Interviewer: The target is a DUF2283 domain-containing protein from Nocardia.

Target sequence: MNLLIRNYNDDKDLIMQSDYVDYLTWDEQHNVAYLALRPNNSGTRRVARTLQVCDEAGDEVVAALDFGADGELMGIELLNAATQLGAALKASAREQQANT

Starting nanobody, numbered sequentially: QVQLQESGGGLVQPGGSLRLSCAASGFTISDGTMYWVRQAPEKGLEWVSTIGPDESNKYYKDSVKGRFTVSRDNAKNTLYLQMNSLKPEDAAQYYCAARVFGDGIVEYYRGQGTQVTVSS

Co-folded model of the target and the binder:
């Protein structure tokens, strides 16, 4: 299941419309989402290093950043997705699941 | 098909040690981020440790730092958790989990778990 995020600054000639997001997934059962960024060369996604973000207490993982071998950001994992995803993205994901 | 199989749980006294293993089949862990999570009776699932594709990239829940060590052997396709100085609050069902990218799309897997019991 894929959720695509789109940029909506497309009414101005001076603003280049770009789709930097490859996909967004949301697993409601496990409360996790993955925001995958579009790779530069349309190649296979290869994560070489993951940097983890924990809450201030160090008790829970709230996010992770994935980087390729050259240090490029490949994607972001959200591990409290029900709180971290905005209402518009939740509505879009729920509509897609209802239609399946 | 894809499977994660944990082993090495058991009964141990406080202060004791156990080494958990998680054997993966149906996918190669070398490209994946691997996790240990646990669940005590009537509690939610609790994160314990993370190890990235690069083994030097390790993270621990604060309450287990200095006592637990996560490692991986990519040649054996296996994840490990060395648990030392075990406490009663460490008693739980322990699961390994994997996050991998099949054909560029994120996939999550979790095993069936192995029980760790800490009692006098």
């Amino acid at each position: 299941m894929n959720l695509l995020i789109r940029n909506y600054n497309d009414d101005k000639d001076l603003i280049m419309q770009s789709d930097y997001v490859d996909y967004l997934t949301w697993d409601e059962q496990h409360n996790v989402a993955y925001l995958a960024l579009r790779p530069n060369n349309s190649g296979t996604r290869r994560v070489a290093r993951t940097l983890q973000v924990c809450d201030e207490a160090g008790d829970e993982v709230v996010a992770a950043l994935d980087f390729g071998a050259d240090g490029e950001l490949m994607g972001i994992e959200l591990l409290n997705a029900a709180t971290q995803l905005g209402a518009a993205l939740k509505a879009s994901a729920r509509e897609q699941q209802a239609n399946t | 098909q894809v499977q994660l199989q944990e082993s090495g749980g058991g009964l141990v006294q406080p202060g004791g040690s156990l080494r958990l293993s998680c054997a993966a089949s149906g996918f190669t862990i070398s490209d994946g981020t691997m996790y240990w999570v646990r669940q005590a009776p009537e509690k939610g699932l609790e994160w314990v440790s993370t190890i990235g594709p690069d083994e030097s990239n390790k993270y621990y829940k604060d309450s287990v730092k200095g006592r637990f060590t996560v490692s991986r052997d990519n040649a054996k396709n296996t994840l490990y958790l060395q648990m030392n100085s075990l406490k009663p609050e460490d008693a739980a069902q322990y699961y390994c989990a994997a996050r991998v990218f099949g054909d560029g799309i994120v996939e999550y897997y979790r095993g069936q778990g192995t029980q760790v019991t800490v009692s006098s």

Designer: All structures here are modeled, so every effect on binding is a prediction, not a measurement.

Interviewer: In the binder's CDR1, D31 forms a salt bridge with target R46, and T33 hydrogen-bonds to target T50. Does D31W+T33Y gain or lose affinity compared with the start?

Designer: It loses predicted affinity, so the start remains our reference, the best design so far. No reliable bound arrangement emerges. Losing the charge or crowding in large rings could be responsible.

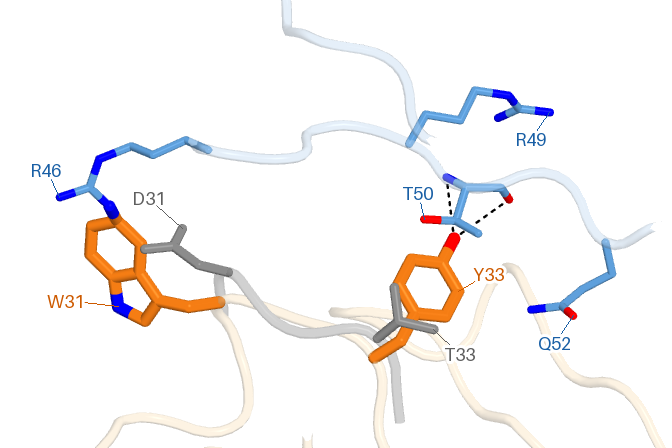
D31W+T33Y near target R46 and T50, with old side chains gray, new ones orange and target residues blue. Only one of the repeated predictions is pictured each time, with dashes for its possible hydrogen bonds; the discussion ignores those that don't recur across predictions.

Interviewer: The binder's own T50, in CDR2, hydrogen-bonds to target Q52 and rests against it. Would T50D be worth keeping?

Designer: No, predicted binding declines sharply, and the binder's placement becomes uncertain. A carboxylate is probably costly to bury where threonine offers both neutral hydrogen bonding and packing.

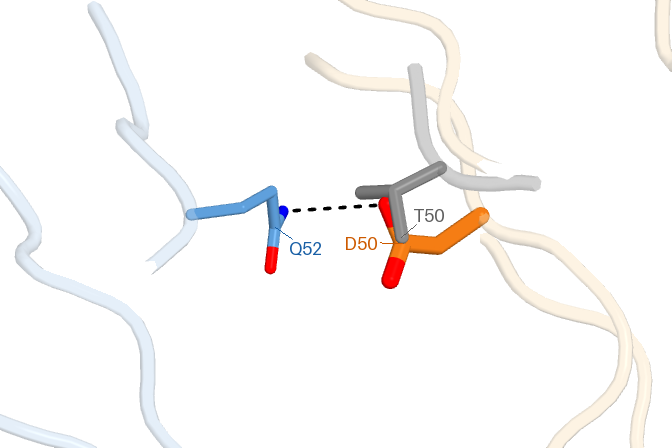
T50D beside target Q52.

Interviewer: In CDR3, binder Y108 lies against target V32 and E77, hydrogen-bonding to the latter. Does Y108W strengthen, weaken or preserve binding, by your estimate?

Designer: It strengthens predicted binding and becomes the reference. The tryptophan contacts target H30 and V32. Its broader ring may cover this patch well enough to outweigh the contacts that drop out, including those with target E77.

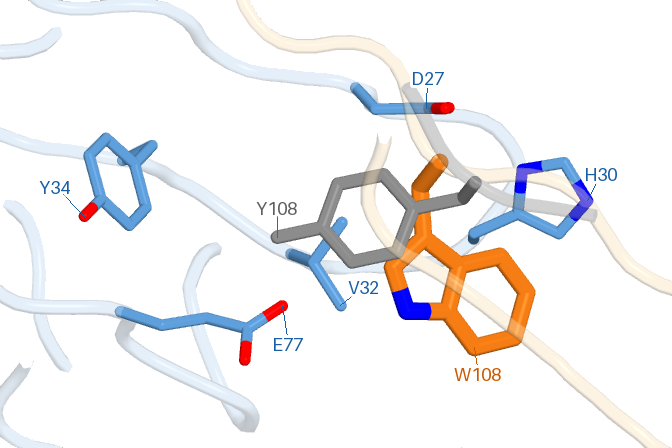
Y108W among target H30, V32 and E77.

Interviewer: Binder R99 forms salt bridges with target D66 and E77 and touches target Y34. Nearby in CDR3, F101 covers target Y34, R45 and V47. Would R99G+F101M bind any differently?

Designer: Yes, far more weakly in the prediction. Glycine makes no lasting contact, and methionine retains only target R45. Uncovering target Y34 and V47 may hurt, as may a looser loop, but the two effects aren't separated.

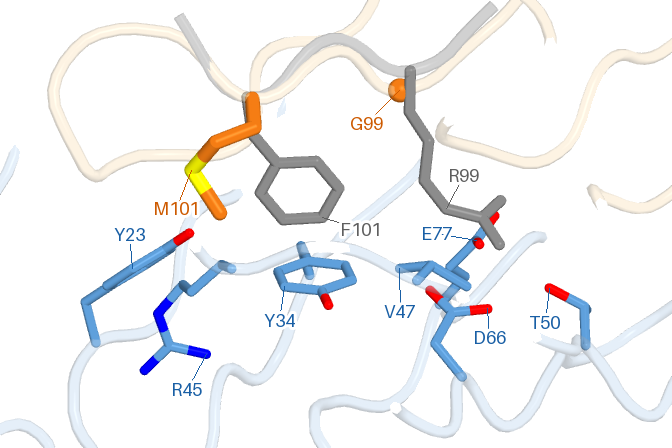
R99G+F101M with target Y34, R45, V47, D66 and E77.

Interviewer: Binder T33 touches and hydrogen-bonds to target T50. In CDR2, N57 bonds to that residue's backbone and leans on target R49. Which binds more tightly, T33V+N57D or the reference?

Designer: The variant is predicted to, and it becomes the reference. V33 still touches target T50, while D57 keeps the backbone bond and adds a salt bridge to target R49, which binder D54 gives up. Position 57 may be the better place for that charge, though valine could also contribute.

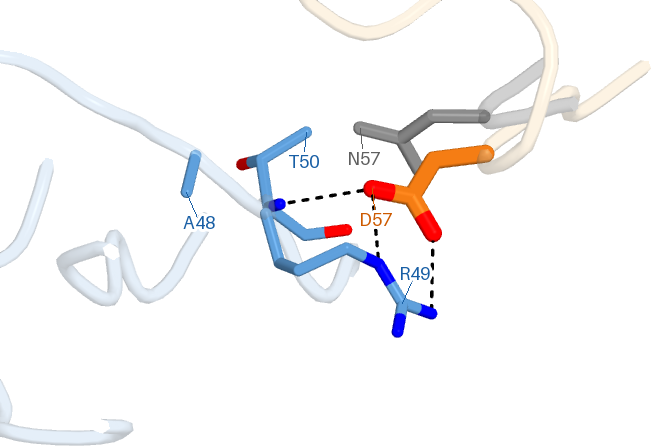
N57D beside target A48, R49 and T50.

Interviewer: R99V removes the binder arginine that pairs with target D66 and E77. Gain, loss or wash?

Designer: A predicted wash, so the reference keeps R99. Valine touches target E77 without either salt bridge, and binder Y35 and D54 pick up contacts. The bridges seem dispensable, perhaps because they barely repay the cost of stripping water from the charges.

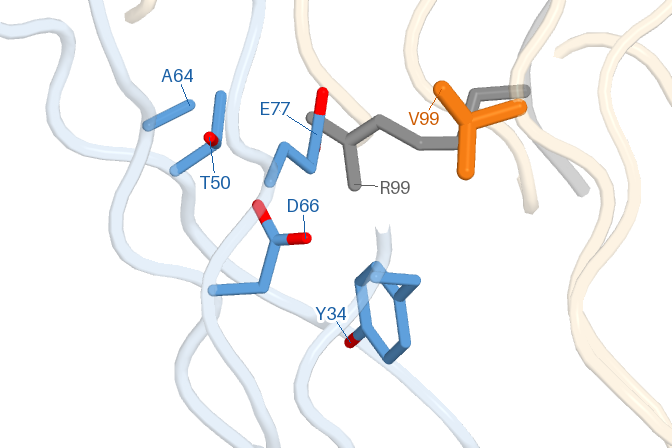
R99V near target Y34, D66 and E77.

Interviewer: Binder Y59, in CDR2, lies on target Q52 and hydrogen-bonds to the backbone of target T50. In CDR3, the G104 backbone bonds to target Y23 and R45. Does Y59I+G104D gain or lose affinity?

Designer: It is predicted to lose a great deal, with no dependable model of the complex. Isoleucine cannot supply tyrosine's hydrogen bond, and aspartate adds a charge to the loop. Either might be the cause.

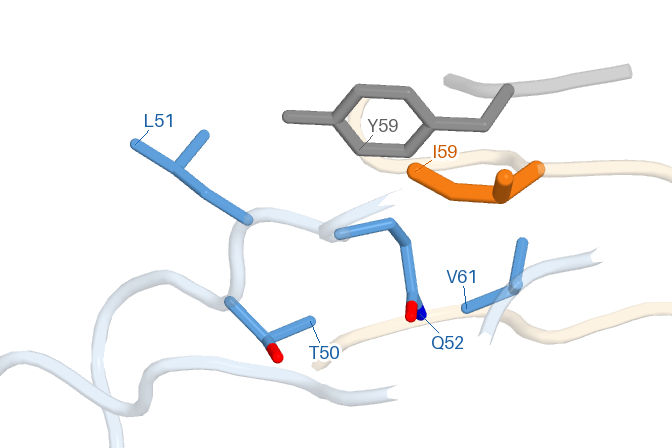
Y59I near target T50, L51 and Q52.

Interviewer: Would T50A be worth adopting, given the binder threonine's hydrogen bond and packing with target Q52?

Designer: No, computed binding falls steeply. Alanine hardly reaches target Q52. Since aspartate also fares badly, the site seems to need threonine's particular shape and neutral hydroxyl.

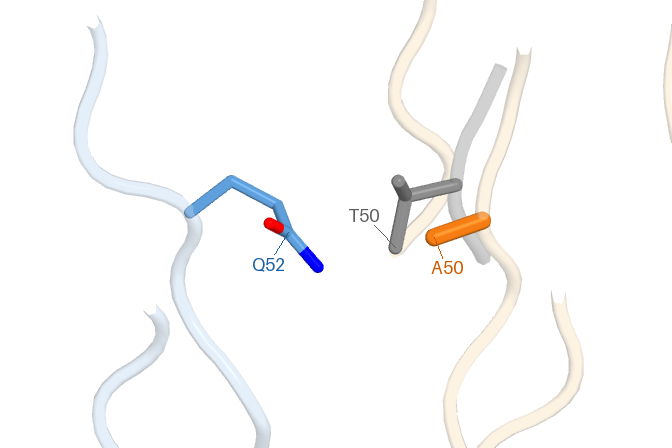
T50A beside target Q52.

Interviewer: In CDR3, binder I105 rests on target Y23, while V106 bonds to it through the backbone and touches target Y34. What is your estimate for I105T+V106W?

Designer: It greatly weakens predicted binding. Both positions keep their partners, with T105 adding target T25 and W106 adding target V47. However, binder F101 loses target Y34, and binder G104 loses its bond to target Y23. The tryptophan may displace its neighbors, though threonine also offers less nonpolar surface.

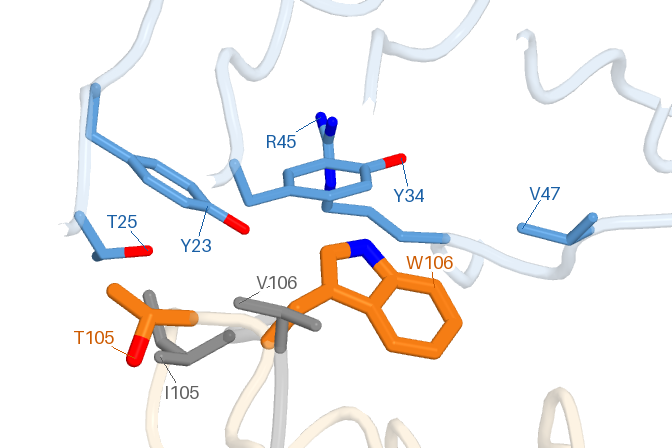
I105T+V106W among target Y23, T25, Y34 and V47.

Interviewer: Y59M+F101Y changes the binder ring at target T50 and Q52, and the one over target Y34, R45 and V47. Would binding differ?

Designer: Yes, it is expected to be much weaker. M59 touches target Q52 but loses the backbone bond. Y101 gains a hydrogen bond to target D66 and leaves target R45. Binder framework residue W47 also loses target Q52 and C54, suggesting a wider shift that the new bond cannot offset.

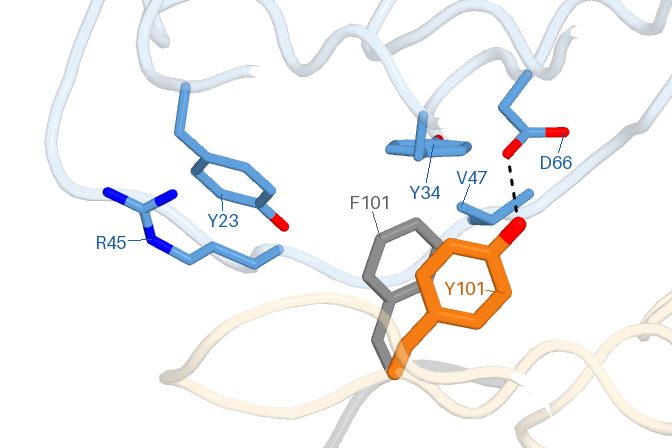
F101Y with target Y34, R45, V47 and D66.

Interviewer: Binder D57 pairs with target R49 and bonds to the backbone of target T50. Which binds more tightly, D57Y or the reference?

Designer: The reference, by a wide predicted margin. Tyrosine touches both residues and hydrogen-bonds to target T50, but the salt bridge disappears. A compact acid probably suits this spot beside an arginine better than a bulky neutral ring.

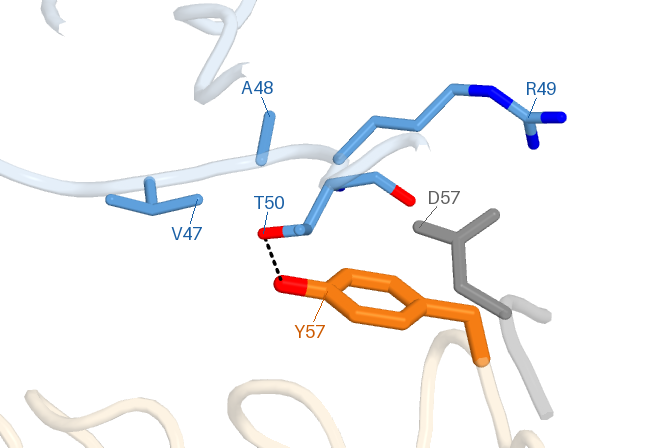
D57Y beside target R49 and T50.

Interviewer: In the current reference, binder W108 covers target V32, A33 and Y34 and hydrogen-bonds to target E77. W108M: gain, loss or wash?

Designer: A predicted loss. Methionine holds on to target V32 alone. A flexible chain apparently cannot stand in for a broad ring that also donates a hydrogen bond.

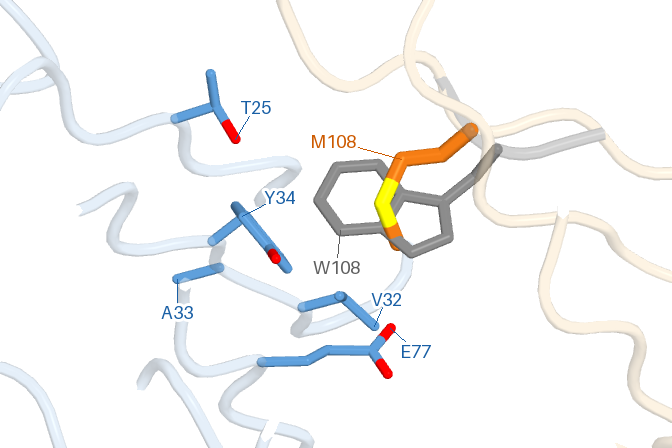
W108M near target V32, A33, Y34 and E77.

Interviewer: R99D reverses the binder charge facing target D66 and E77. Does it gain or lose affinity?

Designer: It loses heavily in the prediction, and no convincing bound arrangement remains. Repulsion between acids is the likely reason. Removing the positive charge is tolerated with valine, but adding a negative one is a different matter.

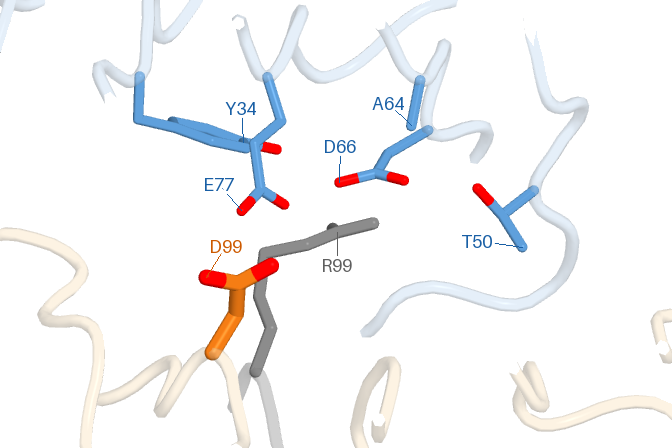
R99D near target D66 and E77.

Interviewer: Binder Y35, in CDR1, hydrogen-bonds to target E77, and the G104 backbone bonds to target Y23 and R45. Would Y35P+G104E be worth keeping?

Designer: No, predicted binding drops severely, and the model is too uncertain to read contacts from. Proline removes the hydroxyl and may distort the binder's strand, while glutamate might be unwelcome at 104.

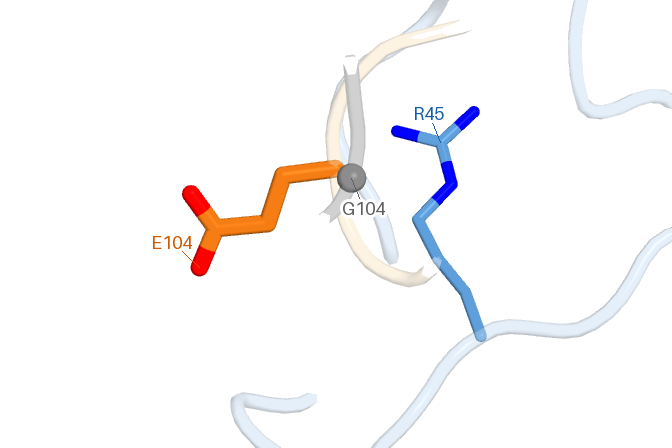
G104E beside target R45.

Interviewer: Binder P53, in CDR2, sits against target V47. Do you expect P53G to strengthen, weaken or preserve binding?

Designer: It weakens it, by this prediction. Glycine only grazes target V47 and A48, and binder V33 loses target T50. Proline probably provides a small nonpolar contact while steadying the loop.

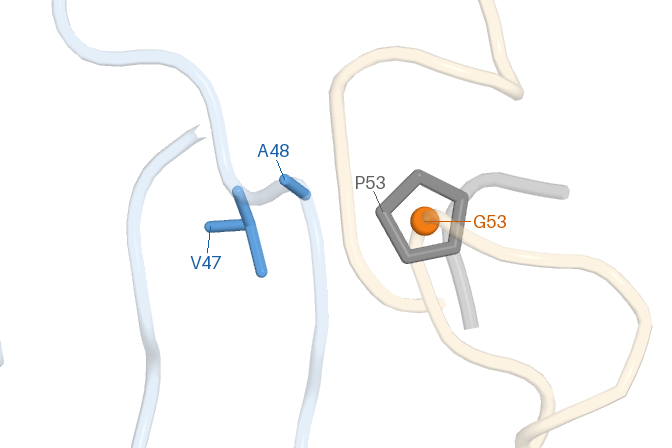
P53G near target V47 and A48.

Interviewer: Binder G104 and V106 both bond to target Y23 through their backbones, with G104 also reaching target R45 and V106 touching target Y34. Would G104N+V106A bind any differently?

Designer: Yes, more strongly as modeled, and it becomes the reference. Both bonds to target Y23 survive. N104 settles against target T44 and R45 and hydrogen-bonds to the latter's backbone, while A106 still touches target Y34. The added loop contacts may explain the gain, although neither replacement is seen alone. Binder D31 loses its salt bridge to target R46, so that pair appears nonessential.

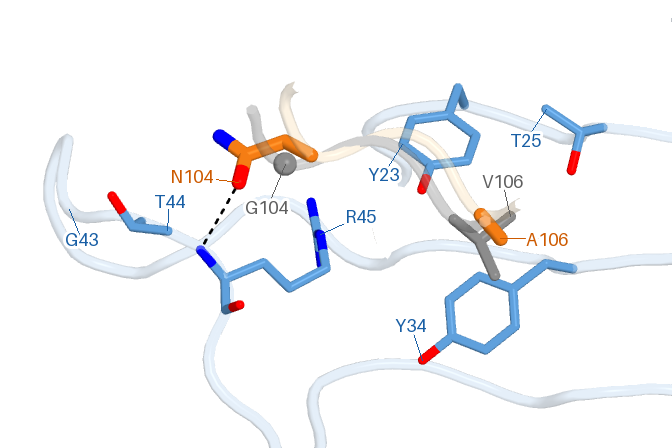
G104N+V106A among target Y23, Y34, T44 and R45.

Interviewer: Binder P53 touches target V47, and A106 meets target Y23 and Y34. Which binds more tightly, P53M+A106Y or the reference?

Designer: The reference is predicted to. M53 keeps target V47, and Y106 adds target V32 and a hydrogen bond to target E77. Yet binder V33 and D57 lose packing against target T50, and W108 loses target D27. The larger side chains may gain contacts at the expense of the overall fit.

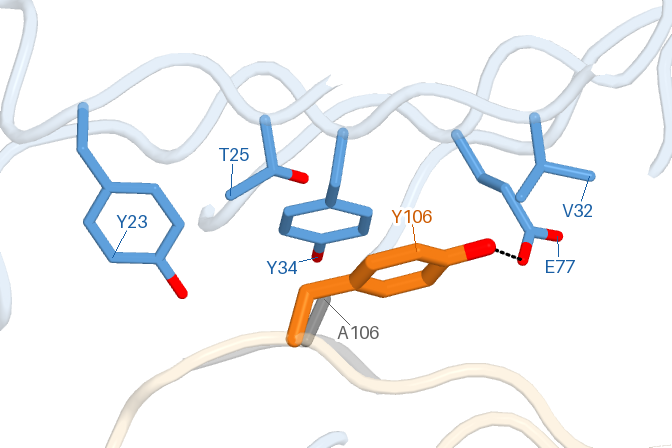
A106Y with target Y23, V32, Y34 and E77.

Interviewer: Binder D57 pairs with target R49, Y59 rests on target Q52, and both bond to the backbone of target T50. D57N+Y59I: gain, loss or wash?

Designer: A large predicted loss. N57 keeps its backbone bond without the salt bridge, and I59 keeps target Q52 without the hydrogen bond. Both still touch the target, so the missing polar interactions are plausible causes, in unknown proportion.

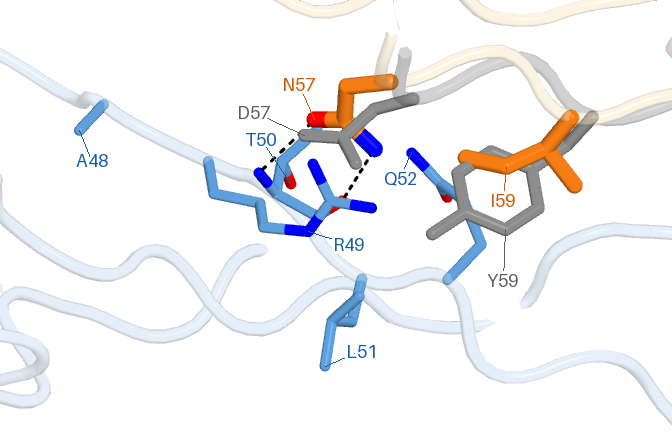
D57N+Y59I along target R49, T50 and Q52.

Interviewer: Which design comes out best overall?

Designer: The one carrying T33V+N57D+G104N+V106A+Y108W. It is predicted to bind far better than the start, with moderate confidence in its modeled interface.

Its sequence is: QVQLQESGGGLVQPGGSLRLSCAASGFTISDGVMYWVRQAPEKGLEWVSTIGPDESDKYYKDSVKGRFTVSRDNAKNTLYLQMNSLKPEDAAQYYCAARVFGDNIAEWYRGQGTQVTVSS

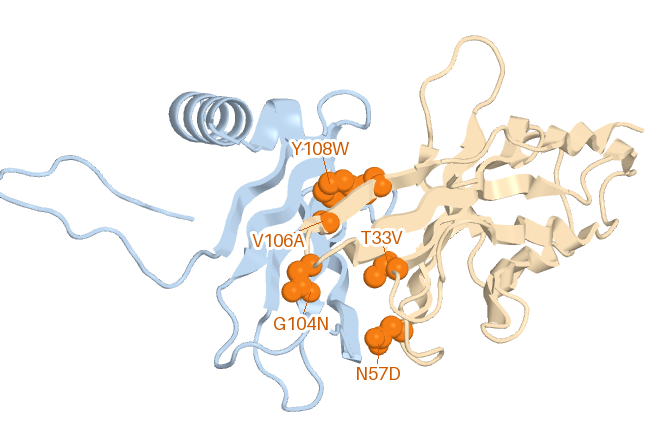
The whole final complex, with the target pale blue, the binder pale orange and side chains that differ from the start as orange spheres.

Interviewer: What does this target want from a binder?

Designer: The predictions favor a close CDR2 fit along target residues 47 to 52. Single replacements support threonine at binder 50 against target Q52, proline at 53 against target V47, and aspartate at 57 beside target R49. Tyrosine at binder 59 also looks valuable for its bond to the target backbone, though it only changes in pairs. Around these, binder V33 touches target T50 and Y35 bonds to target E77, while framework W47 and K61 add packing and a salt bridge.

In CDR3, they favor tryptophan at 108, spread over target V32 to Y34. Paired changes suggest keeping phenylalanine at 101, isoleucine at 105, asparagine at 104 against target T44 and R45, and a small side chain at 106. Binder position 99 accepts arginine or valine.

They argue against acids at binder 50 and 99, and possibly 104, against trimming 50, 53 or 108, and against large rings at 57 and probably 106. New contacts alone are a poor guide, since several variants add them, lose others nearby and are predicted to bind more weakly.